# Substitutions in an antibody Fv modelled against Chromobox protein like protein 5

The target was Chromobox protein like protein 5 from Attini, possibly a single domain of it: MKDDSRIQGFKRELEADKILGSADDNGKLMYLMQWKGTDAVDMVSASEANAKCPQIVIRFYEERITWKRAKVKP

The starting Fv had a heavy chain (HC) and a light chain (LC), each numbered sequentially: VH: QVHLEESGGGLVKPGGSLRLSCVASGFTLSNYHASWIRQAPGKGLEWLSYIISSGYMASNADSMKGRFTISRDNARSSLYLQVHSLRVEDTAVYYCARRDYDSSPSRLQLAHWGQGTLVTVSS VL: QSALTQPPSASGTPGQRVTISCSGSSSKIETSSVHWYQQLPGTAPKLLIYSNNNRPSGVPDRFSGSRSGTSASLAISGLRSEDEADYYCAARIPDELMWVFGTGTKVTVL

All structures and changes in binding were computed, and none was measured.

## HC Gln109 to Lys

After the substitution of HC Gln109 to Lys, the binder was predicted to bind more loosely than the starting design, which served as the first template. This CDR-H3 glutamine had no stable contact with the target, and the variant could not be placed reliably, so the contacts offered no explanation.

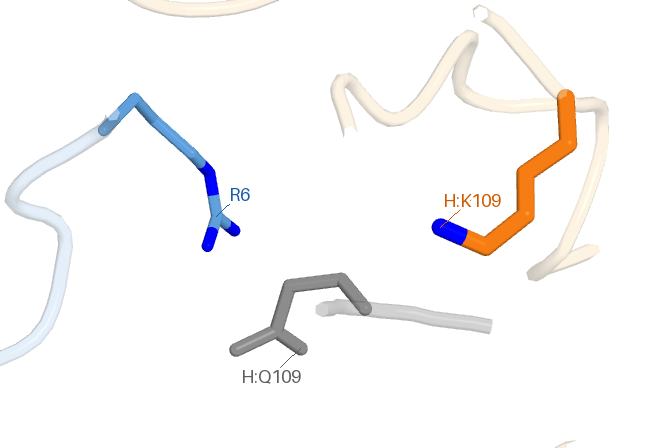
HC Gln109 to Lys overlaid on the template pose near target Arg6, with the old side chain gray, the new one orange and the target blue. Throughout, dashed lines are the polar contacts of just the one model drawn; the text goes by what most predictions agree on, which may be fewer bonds.

## HC Tyr50 to His and LC Arg92 to Tyr

With HC Tyr50 to His and LC Arg92 to Tyr, the binder ranked below the template in predicted binding. HC Tyr50 had rested against target Val41, while LC Arg92 had hydrogen-bonded to target Gln34 and the Asp39 backbone. Either loss could have mattered, but the variant's placement was too uncertain to tell.

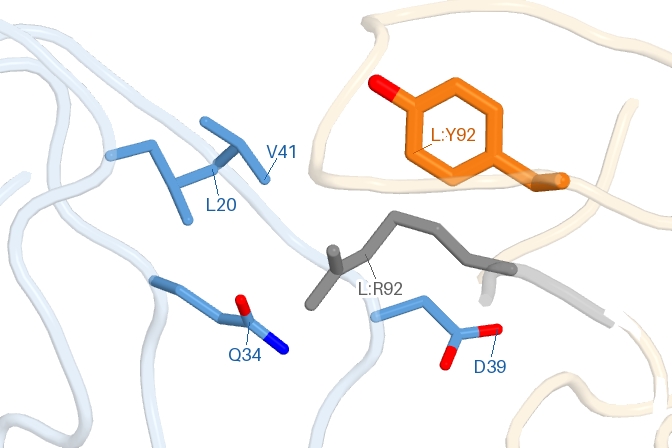
LC Arg92 to Tyr, with target Leu20, Gln34, Asp39 and Val41.

## HC Asn31 to Tyr and LC Leu97 to Asp

Swapping HC Asn31 to Tyr and LC Leu97 to Asp gave a weaker predicted binder. HC Asn31 had only grazed target Gln8, whereas LC Leu97 had packed against target Leu32. A carboxylate would suit that hydrophobic contact poorly, although the substitutions were not separated and no dependable pose emerged.

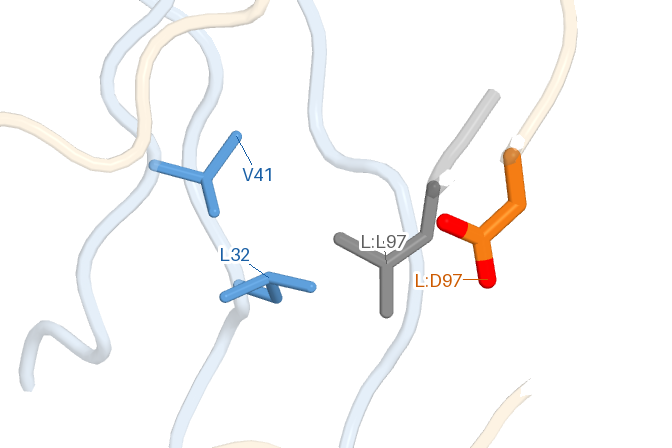
LC Leu97 to Asp overlaid on the template pose, with target Leu32 and Val41.

## HC Tyr50 to Gly and LC His35 to Arg

For HC Tyr50 to Gly with LC His35 to Arg, the computed result was a loss in binding relative to the template. Glycine removed the ring that had covered target Val41, and arginine replaced a hydrogen-bond partner of target Asp39. The model found no convincing arrangement, leaving it unknown whether arginine could pair with that aspartate.

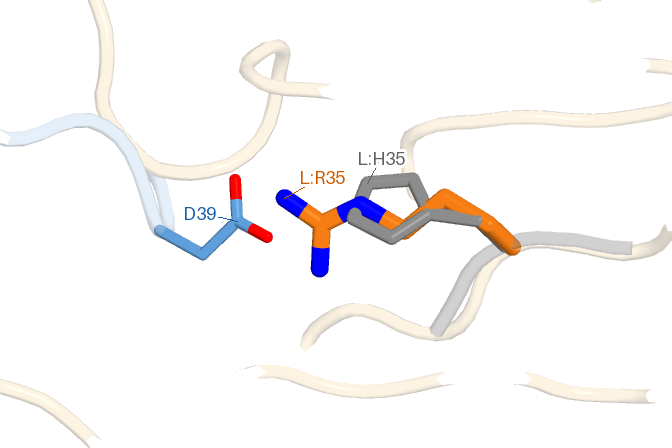
LC His35 to Arg overlaid on the template pose, with target Asp39.

## HC Tyr56 to Leu

After HC Tyr56 to Leu, the binder was predicted to bind more tightly, and this variant became the template. The CDR-H2 tyrosine had lain against target Ala23 and Asp25 and hydrogen-bonded to the latter. Leucine kept only the packing on Asp25, while HC Arg107 gained a salt bridge to target Asp4. The hydrogen bond thus appeared dispensable, and the smaller side chain may have let the Fv settle more favorably.

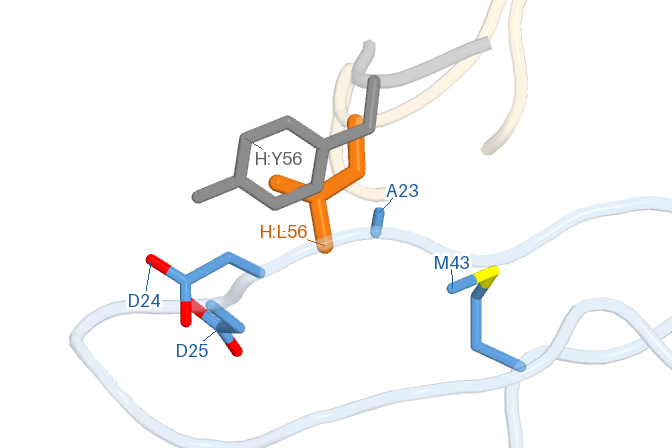
HC Tyr56 to Leu, with target Ala23, Asp24, Asp25 and Met43.

## HC Leu56 to Ile

With HC Leu56 to Ile, the binder was predicted to rank below the template. Isoleucine reached target Ala23 and Met43 as well as Asp25, but the pose shifted and HC Arg107 lost its salt bridge to target Asp4. Branching nearer the backbone may have bought local packing at the expense of overall fit.

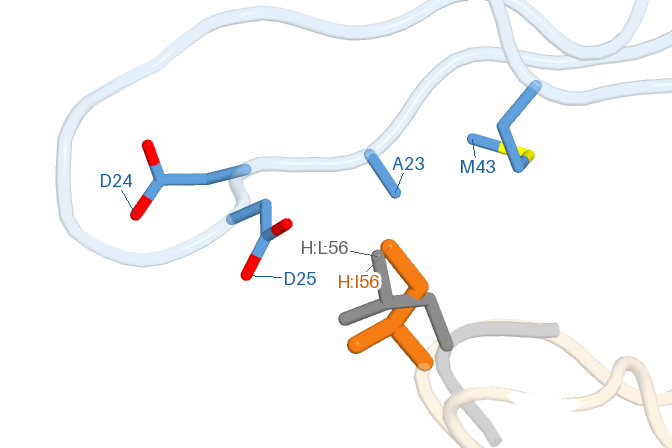
HC Leu56 to Ile, with target Ala23, Asp24, Asp25 and Met43.

## LC Leu97 to Tyr

Exchanging LC Leu97 to Tyr produced a weaker binder in the model. The ring extended this CDR-L3 contact from target Leu32 to Leu20 and Val41, yet the bridge between HC Arg107 and target Asp4 again disappeared. Together with the earlier aspartate variant, this suggested a preference for a moderately sized hydrophobic residue.

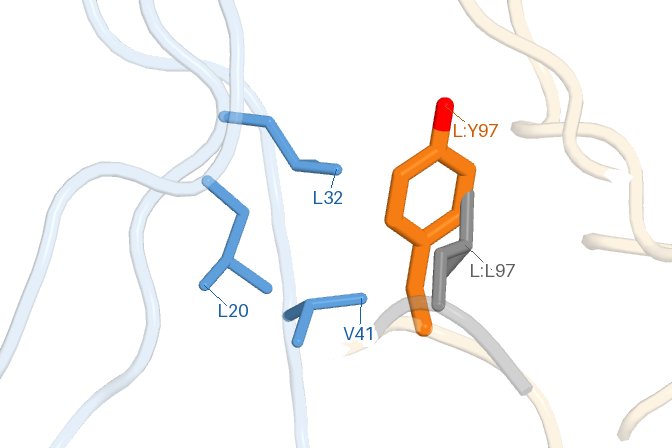
LC Leu97 to Tyr, with target Leu20, Leu32 and Val41.

## HC Asn31 to Asp, HC Asp100 to Asn, LC Thr31 to Ser and LC Pro94 to Arg

Combining HC Asn31 to Asp, HC Asp100 to Asn, LC Thr31 to Ser and LC Pro94 to Arg gave a predicted gain over the template, and all four were carried forward.

HC residue 31, previously against target Ser5, now formed a salt bridge with target Arg6. LC Pro94 had scarcely reached target Gln34, whereas arginine packed against it, paired with target Asp17 and Asp39, and hydrogen-bonded to the backbone of target Trp35 and Thr38. HC Asn100 stayed clear of the target, and LC Ser31 only brushed target Asp39. The new charge pairs plausibly outweighed the lost bonds from HC Arg107 to target Asp4 and LC His35 to target Asp39, but no substitution could be credited alone.

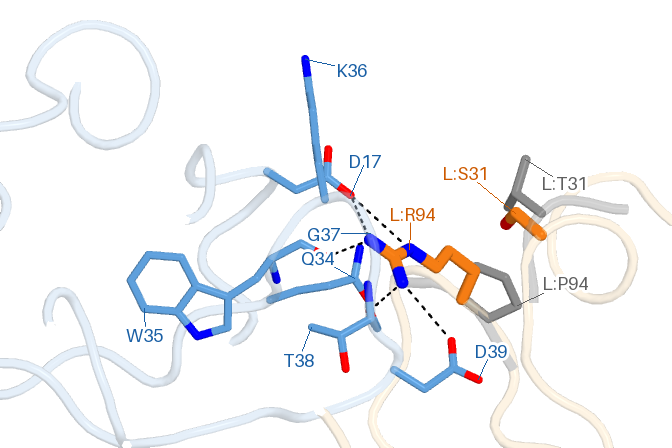
LC Pro94 to Arg and LC Thr31 to Ser, with target Asp17 and the stretch from Gln34 to Asp39.

## LC Ser33 to Asp

After LC Ser33 to Asp, the binder was expected to bind much as before, and the template was retained. This CDR-L1 position kept its backbone hydrogen bond to target Asp39 but traded the side-chain bond for packing beside a like charge. The added packing may have offset the repulsion.

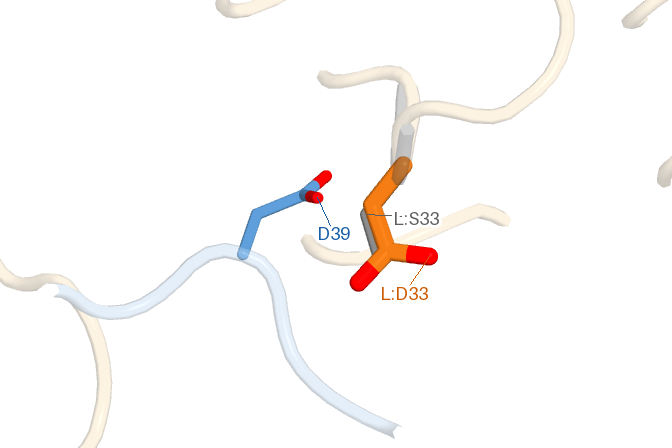
LC Ser33 to Asp, with target Asp39.

## HC Asp31 to Gln, HC Ser103 to Gly, LC Ser31 to Thr and LC Asp95 to Ser

With HC Asp31 to Gln, HC Ser103 to Gly, LC Ser31 to Thr and LC Asp95 to Ser, the binder fell below the template in modelled binding. HC Gln31 hydrogen-bonded to target Ser5 in place of the salt bridge to Arg6, and HC Gly103 lost the hydrogen bond to target Arg12. LC Ser95 gave up the bonds to target Gln34 and most contact with Lys18, while LC Thr31 made no lasting contact. These polar losses probably contributed, in unknown shares.

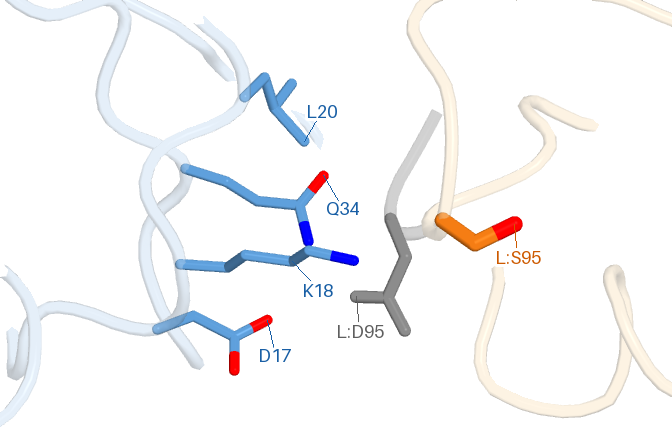
LC Asp95 to Ser, with target Asp17, Lys18, Leu20 and Gln34.

## HC Leu56 to Tyr and HC Asp102 to Thr

Swapping HC Leu56 to Tyr and HC Asp102 to Thr left a much weaker predicted binder. Tyrosine regained its hydrogen bond to target Asp25 but lacked leucine's contact with target Met43. Threonine lost the aspartate's light contacts with target Arg12, Thr38 and Ala40. The result agreed with the earlier preference for leucine, although removing a negative charge near target Arg12 may also have been costly.

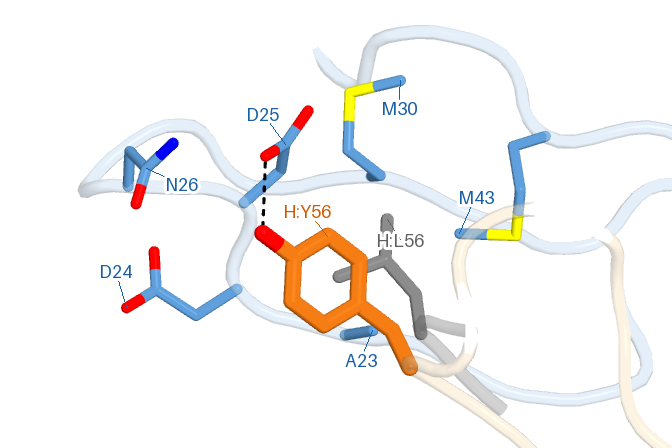
HC Leu56 to Tyr, with target Ala23 to Asn26, Met30 and Met43.

## LC Ser33 to Tyr

For LC Ser33 to Tyr, the computed outcome was a gain in binding, and the variant became the template. Serine had hydrogen-bonded to target Asp39, whereas tyrosine lay along the target loop from Gly37 to Asp39 and bonded to the Thr38 backbone. The pose shifted, LC Arg92 took over the salt bridge to target Asp39 from LC Arg94, and LC His35 regained its bond to that residue. Broader coverage of the loop, with this rearrangement, probably explained the improvement.

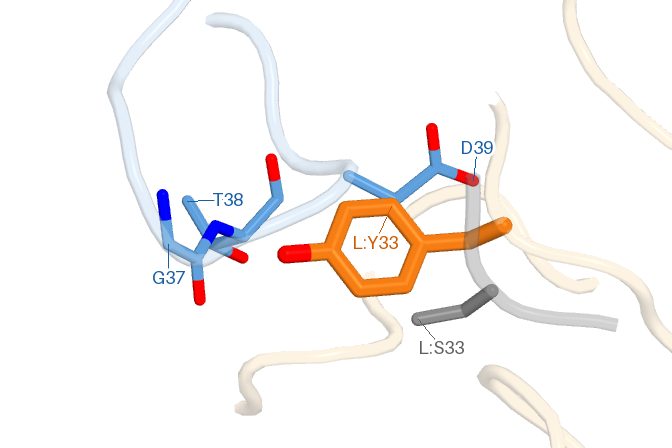
LC Ser33 to Tyr, with target Gly37, Thr38 and Asp39.

## HC Leu108 to Phe and LC Asp95 to Ser

After HC Leu108 to Phe and LC Asp95 to Ser, the binder was expected to bind far more loosely. Neither residue at HC 108 touched the target consistently. LC Ser95 still met target Lys18 and kept its backbone bond to target Gln34, but lost the side-chain bond. Relief from the like charge of target Asp17 did not rescue the variant, and these modest changes did not fully explain so large a decline.

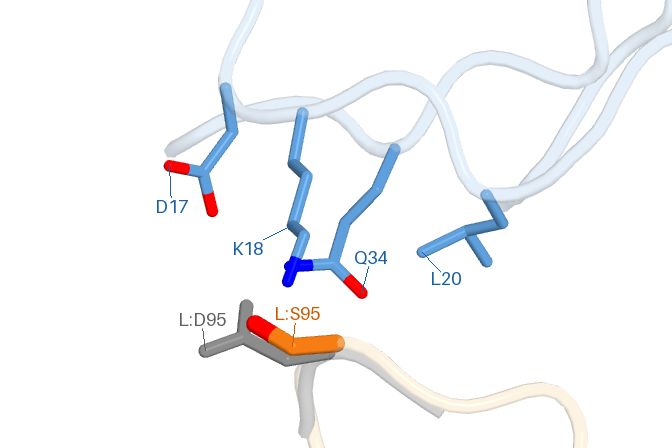
LC Asp95 to Ser, with target Asp17, Lys18, Leu20 and Gln34.

## HC Leu56 to Lys, HC Pro105 to Phe, LC Tyr33 to Gly and LC Arg92 to Tyr

With HC Leu56 to Lys, HC Pro105 to Phe, LC Tyr33 to Gly and LC Arg92 to Tyr, the binder was predicted to rank far below the template. HC Pro105 had no steady partner, but HC Leu56 had packed against target Asp25, and both LC residues had held the target loop around Asp39. No reliable pose was obtained, and the damage could not be apportioned.

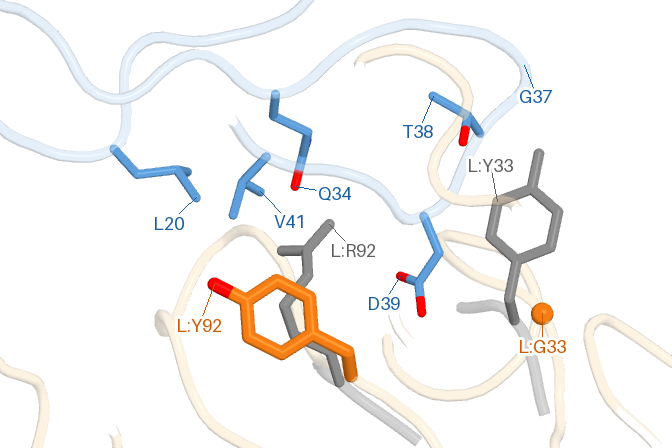
LC Arg92 to Tyr and LC Tyr33 to Gly overlaid on the template pose, with target Gln34, Gly37, Thr38 and Asp39.

## HC Arg99 to Ile

Changing HC Arg99 to Ile yielded a weaker binder by prediction. The arginine had paired with target Asp39 in the starting design, but now neither it nor isoleucine made a stable contact. HC Ser103 lost a hydrogen bond to the target Asp4 backbone, hinting at an indirect effect on the shape of CDR-H3.

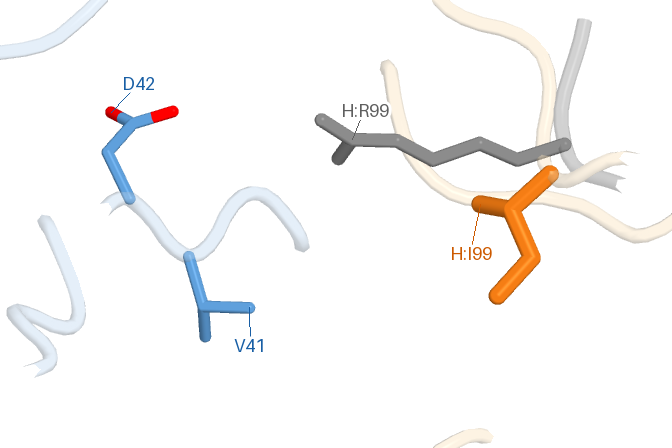
HC Arg99 to Ile, with target Val41 and Asp42.

## LC Arg92 to Gln

For LC Arg92 to Gln, the modelled result was a large loss in binding. Arginine had supplied a hydrogen bond to target Gln34 and a salt bridge to Asp39, whereas glutamine bonded only to the Asp39 backbone. LC Tyr33 also lost its bond to target Thr38. This isolated substitution suggested that arginine's charge and reach were important, in keeping with both variants that had placed tyrosine here.

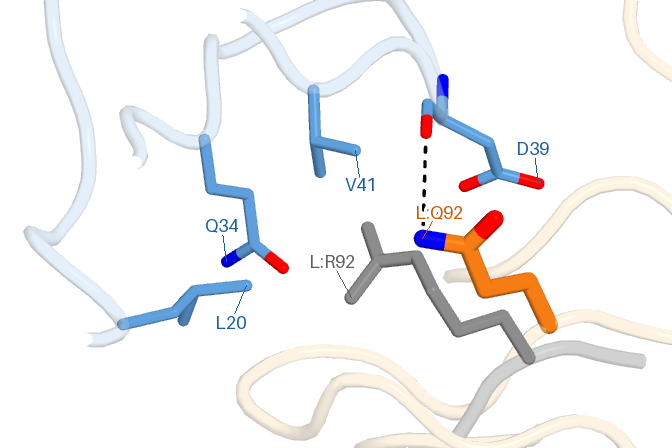
LC Arg92 to Gln, with target Leu20, Gln34, Asp39 and Val41.

## HC Ser106 to Lys and LC Glu96 to Thr

After HC Ser106 to Lys and LC Glu96 to Thr, the binder was predicted to bind more tightly, and both were kept. HC 106 remained without steady contact, and LC 96 still only skimmed target Leu20. Elsewhere, HC Asp31 and Tyr101 gained packing against target Arg6, as did HC His33 against target Val41. The benefit seemed indirect, perhaps arising from loop shape or a more positive charge facing an acidic site.

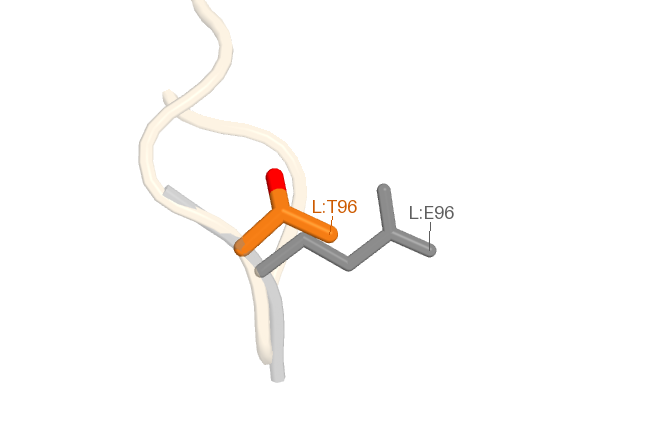
LC Glu96 to Thr, with no target residue near enough to be drawn.

## The resulting design and what the target favored

The best design had a confidently modelled interface and was predicted to bind far better than the starting Fv. It carried HC Asp31, Leu56, Asn100 and Lys106, and LC Ser31, Tyr33, Arg94 and Thr96.

Its sequence was: VH: QVHLEESGGGLVKPGGSLRLSCVASGFTLSDYHASWIRQAPGKGLEWLSYIISSGLMASNADSMKGRFTISRDNARSSLYLQVHSLRVEDTAVYYCARRNYDSSPKRLQLAHWGQGTLVTVSS VL: QSALTQPPSASGTPGQRVTISCSGSSSKIESSYVHWYQQLPGTAPKLLIYSNNNRPSGVPDRFSGSRSGTSASLAISGLRSEDEADYYCAARIRDTLMWVFGTGTKVTVL

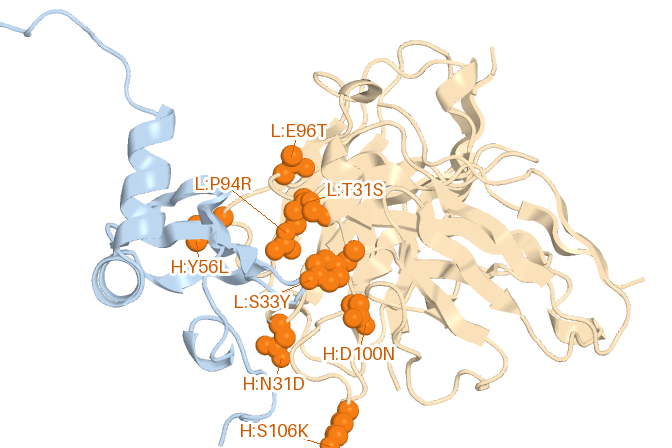
The whole complex, with the target pale blue, the binder pale orange and side chains differing from the start as orange spheres.

The predictions favored surrounding target Gln34 to Asp39 with cationic and hydrogen-bonding side chains. Arginine at LC 92 and tyrosine at LC 33 had the most direct support, accompanied by LC His35, LC Arg94 reaching target Asp17, and LC Asp95 bonding to target Gln34. Target Arg6 and Arg12 were met by acidic or polar residues at HC 31 and 102, with HC Tyr101 and Ser103 holding the nearby backbone, although none of these was tested alone.

Across the target strands, the model favored moderately sized hydrophobic side chains: leucine at HC 56 and LC 97, with the unchanged HC Ile52 and Met57 covering target Leu32 and Met43. It disfavored tyrosine at either leucine position, isoleucine at HC 56 and neutralizing LC Arg92, as well as the combinations that replaced HC Tyr50 or LC Asp95. HC Arg99 and Gln109 were also better left alone despite lacking steady contacts, and extra local packing did not by itself ensure stronger predicted binding.